The target is Immunity protein 63 of a polymorphic toxin system, from Bacillota.

Target sequence: MKSIEELEKYLEDECYSFAEISIGKHYAHKGIVIKKNSDAYEFGYSERGNKEIIKSFSSEQELVEYALEKLLADKWNKAHLVAWVWSEAEIQQAEQELKTYNISFERNDVPNYSQGKNAYRIFVFGKDYLKLTEFTKKYYRSRI

Starting minibinder sequence: ELWPAILRARYWLRGIPPDDDDDDYDNIEVLKDSEDVVYIRLRWTNEDGESFYYYFRYDKKTNDLKVRVKKIQ

Predicted complex (target, then binder):
């Protein structure tokens, strides 16, 4: 893998969310930034539009190899939020259904989110998200 | 380097209002950065005007995150 365009395609094929990754045509308001900037190939981190350059390379391939290593080191780079419900009963039902898919998932519960209700949520990772279109339609209800 | 810990905490908070405004970087504070662990506190105010601290413990070796939420009075 030698170019930013090839890395972008790989991340798309591996079903990354791009919620916190800016590369090629993908823009995230905060998170990892991978780009060419004038004379340099940069791996950076952005918060509130303020970018910090973490590492700079003269070679596109060196940037891409570094970026891929960093992205592969943490599964949360490819996390997808697939369930968001407002009761324990609903999330327990979603969890039971999800277990029949034989995929890895993580609970993410947020107390007192809105209107006195807890948010009950589930993340999945990478390509497993592609199996869950109908599940997400049923269980992703981020509005009360 | 602190960015992996901050990013991991941001993943945990994905989609949480009130909109993580462009200018909300000041609501996140690194409480401790040790050899093995980063402690982060993030302040959040819900739509009802109630404020909370989210306390994150990030393990540098495993990328594991532990979270505790406390309401601010």
């Amino acid at each position: 893998m030698k170019s930013i365009e090839e890395l972008e395609k790989y991340l798309e094929d591996e079903c990354y969310s791009f919620a916190e990754i800016s590369i090629g045509k993908h823009y995230a308001h905060k998170g990892i930034v991978i780009k060419k900037n004038s004379d340099a190939y940069e791996f950076g981190y952005s918060e509130r539009g303020n970018k910090e350059i973490i590492k700079s390379f003269s070679s596109e391939q060196e940037l891409v190899e570094y970026a891929l290593e960093k992205l592969l080191a943490d599964k949360w780079n490819k996390a997808h939020l697939v369930a968001w419900v407002w009761s324990e009963a609903e999330i327990q039902q979603a969890e039971q259904e999800l277990k029949t898919y034989n995929i890895s998932f993580e609970r993410n519960d947020v107390p007192n989110y809105s209107q006195g209700k807890n948010a009950y949520r589930i993340f999945v990772f990478g390509k497993d998200y592609l199996k869950l279109t109908e599940f997400t339609k049923k269980y992703y209800r981020s509005r009360i | 380097e602190l960015w992996p810990a901050i990013l991991r905490a941001r993943y945990w908070l994905r989609g949480i209002p009130p909109d993580d405004d462009d200018d909300d970087y000041d609501n996140i504070e690194v409480l401790k950065d040790s050899e093995d662990v980063v402690y982060i506190r993030l302040r959040w105010t819900n739509e009802d005007g109630e404020s909370f601290y989210y306390y994150f413990r990030y393990d540098k070796k495993t990328n594991d995150l532990k979270v505790r939420v406390k309401k601010i009075q």

All structures and effects described here come from computational prediction and assessment of the interface, not from measurement.

The first mutant, G15Y, is expected to reduce affinity sharply relative to the starting design, which remains the current lead. Binder Gly15, in the loop after the first helix, makes a backbone hydrogen bond to target Tyr113. Tyrosine reaches target Leu81 and Phe123 but gives up that bond, and binder Trp12 loses its contacts with target Val110 and Arg121. The loop may need the small size or backbone freedom of glycine.

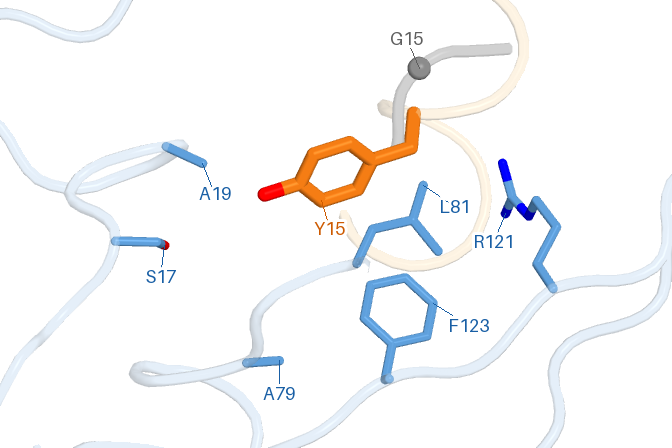
G15Y near target Leu81, Arg121 and Phe123, with the old side chain in gray, the new one in orange and target residues in blue. Each close-up shows one of several predicted models, with close polar atoms joined by dashes; only those that persist from model to model count as bonds in the text.

R8Y, in the binder's first helix, is predicted to reduce affinity greatly and is discarded. Arg8 rests against target Trp76, an arrangement that can favor a positive charge beside an aromatic ring. The tyrosine mutant cannot be placed reliably on the target, so its contacts offer no explanation.

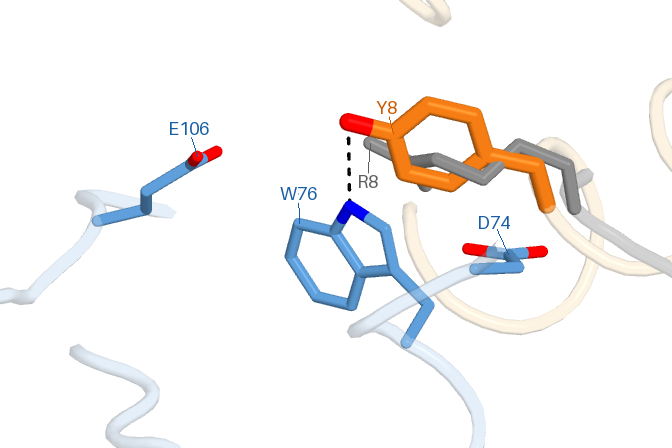
R8Y with target Asp74, Trp76 and Glu106.

With E47L, affinity is expected to stay about the same, and the lead is unchanged. The binder's loop residue Glu47 hydrogen-bonds to target Ser114, whereas leucine simply lies against it. Binder Asp48 also gains contact with Ser114, and binder Ile16 with target Arg121. The hydrogen bond appears dispensable, or else these contacts make up for it.

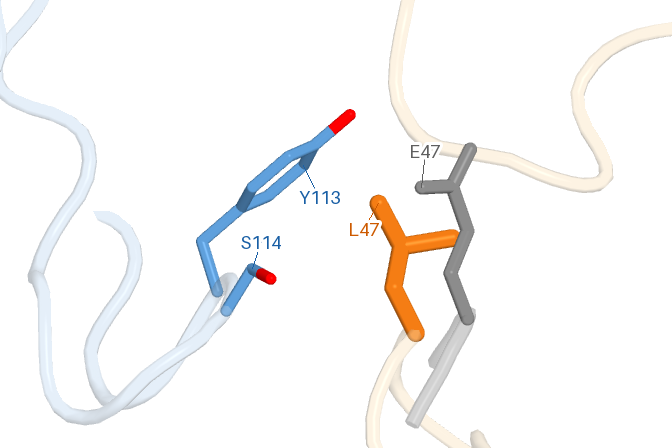
E47L beside target Tyr113 and Ser114.

A large reduction in affinity is expected from W12Q, which is set aside. Trp12, in the binder's first helix, covers target Val110 and forms backbone hydrogen bonds with target Asn108 and Arg121. Glutamine keeps only the bond to Asn108, and the salt bridge from binder Arg14 to target Glu20 disappears. A plausible reading is that this flexible side chain gives up contacts without supplying any of its own.

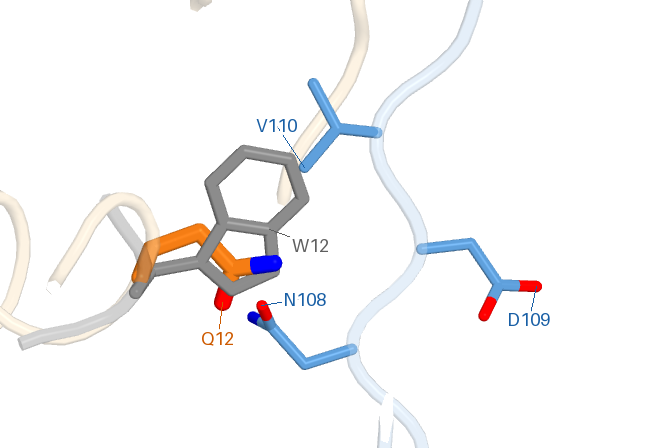
W12Q with target Asn108, Asp109 and Val110.

Y25L is expected to have little effect on affinity and is not kept. Tyr25, in an acidic binder loop, lies against target Glu47, while leucine finds no lasting partner. Binder Ile16 again picks up target Arg121. The ring's contact seems to contribute little.

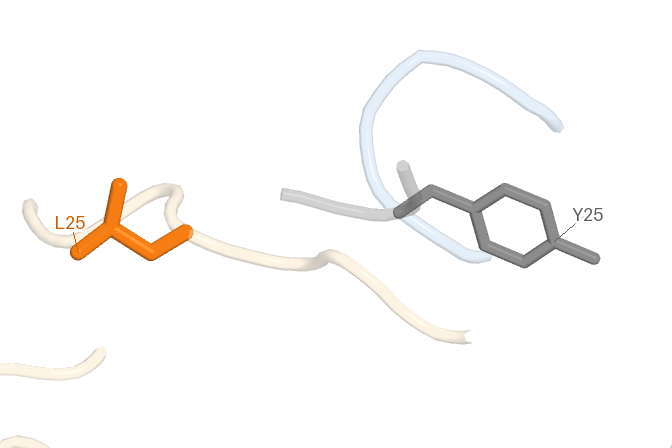
Y25L, with the old binder laid onto the new pose and no target residue close enough to be drawn.

Predicted affinity is essentially unchanged by F52M, so the starting design stays in place. Phe52, on the binder's third strand, sits against target Asn112, and methionine does the same. Binder Glu50 adds a hydrogen bond to Asn112, and binder Ile16 meets target Arg121. A flexible nonpolar chain apparently serves here as well as a ring.

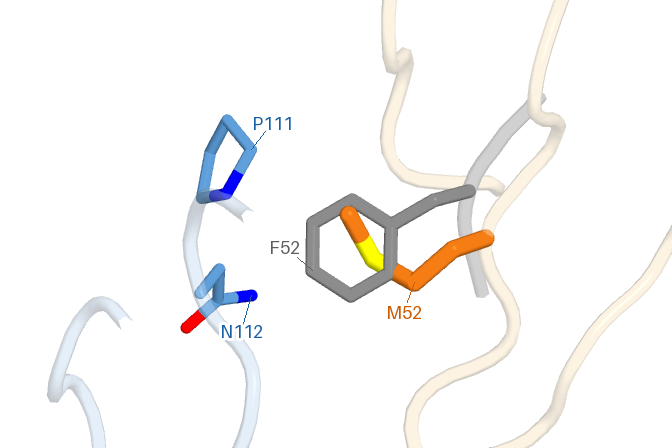
F52M next to target Pro111 and Asn112.

The mutation W3G is expected to reduce affinity and is dropped. Trp3, near the start of the binder's first helix, spreads across a hydrophobic patch formed by target Ile32, Phe43, Tyr45 and Ile54. Glycine only grazes Tyr45. Binder Pro4 takes over from Ile6 against that tyrosine, and binder Arg14 loses its salt bridge. Uncovering the patch is the likely cost, although glycine may also destabilize the helix.

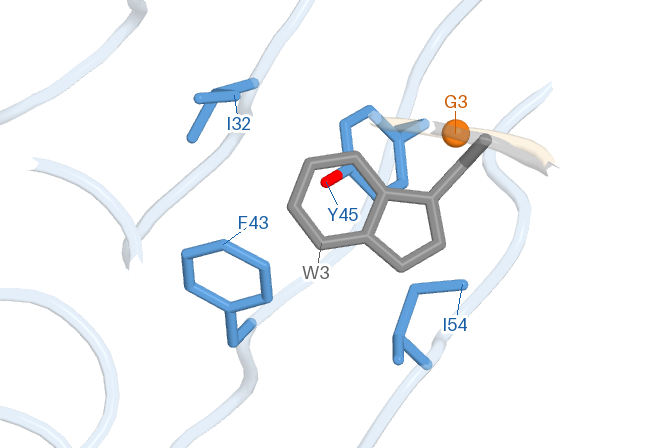
W3G at target Ile32, Phe43, Tyr45 and Ile54.

L13Y should neither enhance nor reduce predicted affinity appreciably, and it is not adopted. At this position in the binder's first helix, leucine and tyrosine alike only brush target Arg121. Binder Trp12 loses target Val110, and binder Arg14 loses target Phe123 and its salt bridge to Glu20. The contacts do not explain why these losses are tolerated, but they caution against blaming that salt bridge alone for the earlier setbacks.

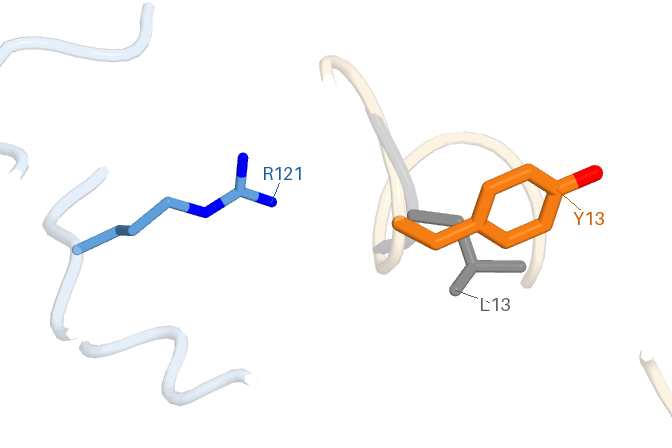
L13Y near target Arg121.

No appreciable change in affinity is expected from D20N, and the lead stands. Neither aspartate nor asparagine at this binder loop position has a persistent contact with the target, so removing the charge probably alters little at the interface.

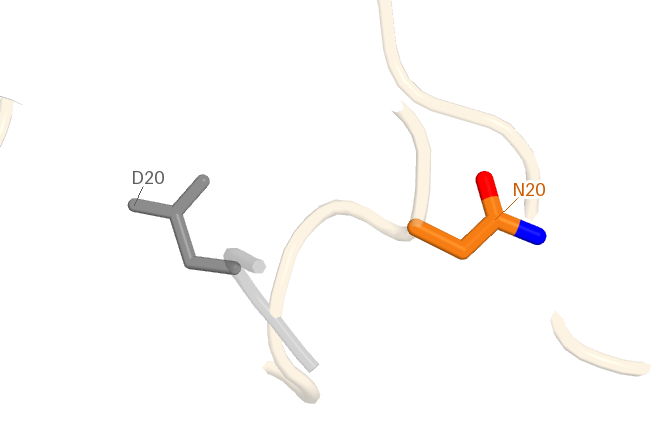
D20N, with the old binder laid onto the new pose and no target residue near enough to show.

Y25W leaves expected affinity about where it was and is not retained. Where binder Tyr25 rests on target Glu47, the larger tryptophan makes only glancing contact, and binder Ile16 once more gains target Arg121. With tyrosine, leucine and tryptophan performing alike, this loop position appears peripheral.

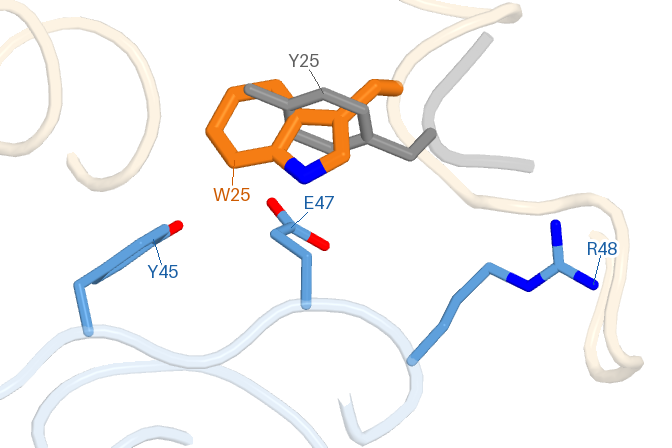
Y25W with target Tyr45, Glu47 and Arg48.

The mutant Y11Q is expected to enhance affinity and becomes the current lead. Tyr11, in the binder's first helix, contacts target Glu20, Trp76 and Asn77 and hydrogen-bonds to the last of these. Glutamine still lies against Glu20 and Trp76, keeps a bond to Asn77, and adds one to the backbone of Trp76. Its slimmer amide, able both to donate and to accept hydrogen bonds, may suit this partly polar site better than a ring. Farther away, binder Asp48 replaces Glu47 as the hydrogen-bond partner of target Ser114, and binder Asn46 loses its bond to the backbone of target Asn112.

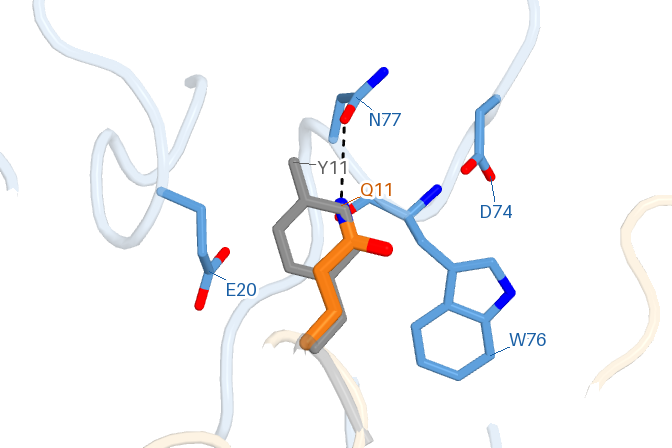
Y11Q among target Glu20, Asp74, Trp76 and Asn77.

On this new lead, R8E is expected to reduce affinity substantially and is discarded. Binder Arg8 lies against target Trp76, but the glutamate mutant yields no dependable model of the complex. A negative charge could be unwelcome near that ring and target Asp74, though there are no trustworthy contacts to confirm this.

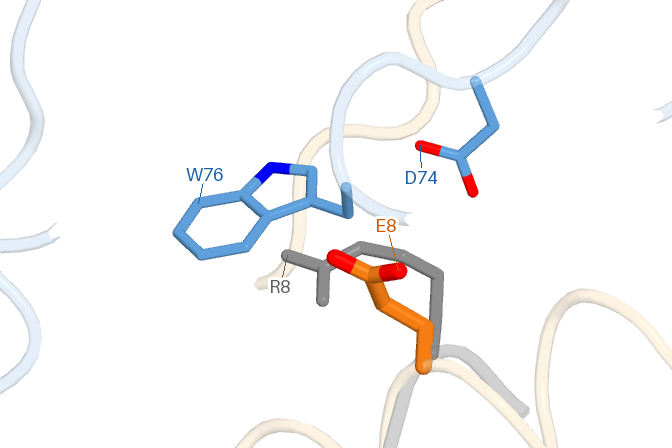
R8E with target Asp74 and Trp76.

Affinity is predicted to hold roughly steady with L13R, which is not carried forward. Like the leucine it replaces in the binder's helix, arginine scarcely reaches target Arg121. Binder Asn46 and Tyr54 gain hydrogen bonds to the target backbone at Asn112 and Pro111, respectively, while binder Asp48 loses its bond to target Ser114. Position 13 seems too marginal to the interface for either an aromatic or a charged replacement to matter much.

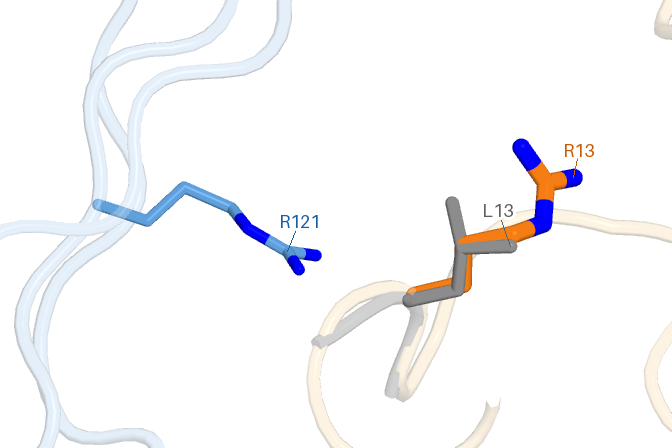
L13R near target Arg121.

R8V brings a large expected reduction in affinity, leaving the Y11Q mutant as the lead. Valine preserves the contact that binder Arg8 makes with target Trp76 and also touches target Asp74. However, binder Gln11 loses its bond to the Trp76 backbone, binder Ile6 leaves target Tyr45, and binder Trp12 trades target Val110 for Trp76 and Asn108. Merely touching Trp76 is evidently not enough. Since tyrosine, glutamate and valine all fare badly, the site probably favors the combination of length and positive charge that arginine offers.

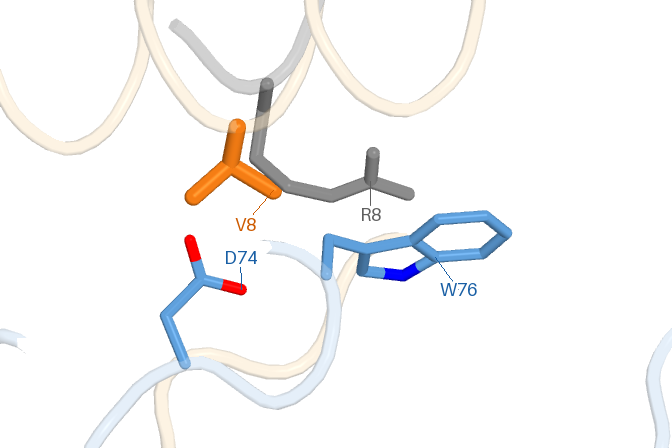
R8V beside target Asp74 and Trp76.

For D48Q, the expected affinity is similar to that of the current lead, which is retained. The binder's loop residue Asp48 hydrogen-bonds to target Ser114 and the backbone of Gln115, whereas glutamine only rests against Gln115. As with E47L, hydrogen bonds from this loop seem to count for little, perhaps because water satisfies these polar groups about as well.

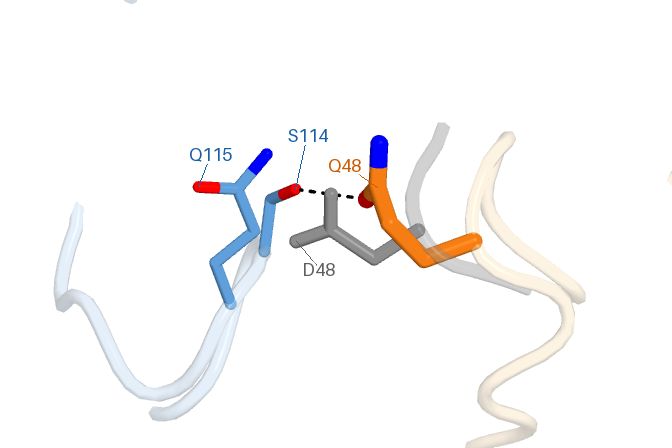
D48Q with target Ser114 and Gln115.

W12H is expected to enhance affinity and is added to Y11Q in the current lead. Histidine gives up the contacts that binder Trp12 makes with target Val110 and Arg121, but keeps the backbone hydrogen bond to target Asn108 and adds a side-chain bond to it. Binder Trp44 now reaches Val110 as binder Tyr54 leaves it. Binder Trp3 gains target Lys70 and binder Pro17 gains target Tyr113, while binder Asp48 and Asn63 lose hydrogen bonds.

The comparison with W12Q is instructive, although that mutation was made before Y11Q was present. Both replacements lose the same tryptophan contacts, but only histidine adds a bond to Asn108. This suggests that the compact, rigid ring positions a polar group where the target can use it.

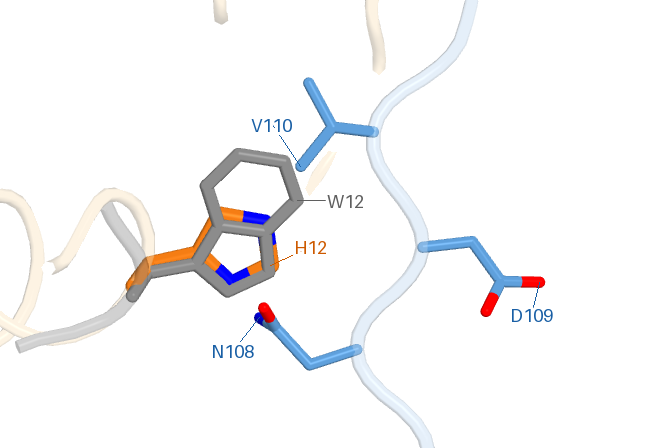
W12H with target Asn108, Asp109 and Val110.

The best design overall is Y11Q/W12H, which is expected to enhance affinity greatly over the starting design and has a confidently predicted interface.

Final sequence: ELWPAILRARQHLRGIPPDDDDDDYDNIEVLKDSEDVVYIRLRWTNEDGESFYYYFRYDKKTNDLKVRVKKIQ

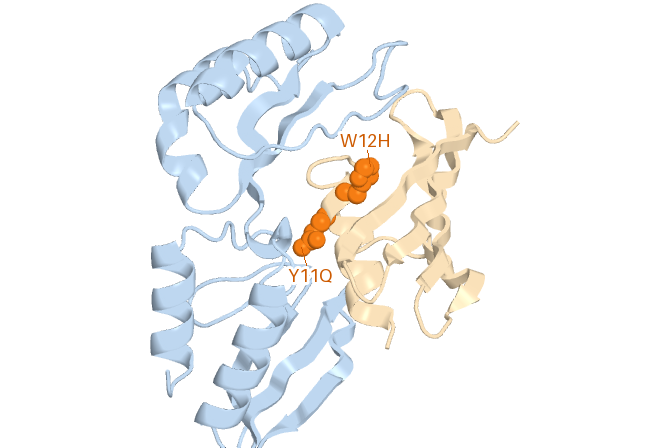
The whole final complex, with the target in pale blue, the binder in pale orange and the side chains that differ from the start as orange spheres.

For this target, the predictions favor an interface carried mainly by the binder's first helix and the loop that follows it. Position 3 is best served by a large hydrophobic side chain, such as tryptophan, over target Ile32, Phe43, Tyr45 and Ile54. Arginine is preferred at position 8, beside target Trp76. Positions 11 and 12 reward well-placed hydrogen-bonding groups: glutamine toward target Asn77 and histidine toward target Asn108. At position 15, glycine is favored over a bulky ring.

Other contacts persist in the final model, although their importance is not tested by mutation. Binder Ile6 and Leu7 help cover the hydrophobic patch, binder Arg10 and Arg14 pair with target Glu47 and Glu20, and binder Ile16 and Trp44 lie against target Val110 and Tyr113. Binder positions 13, 20, 25, 47, 48 and 52 accept the substitutions tried with little predicted gain or loss. The changes to avoid, according to the predictions, are stripping the side chain from position 3, replacing Arg8 with an aromatic, acidic or short nonpolar residue, putting glutamine at position 12, and crowding position 15.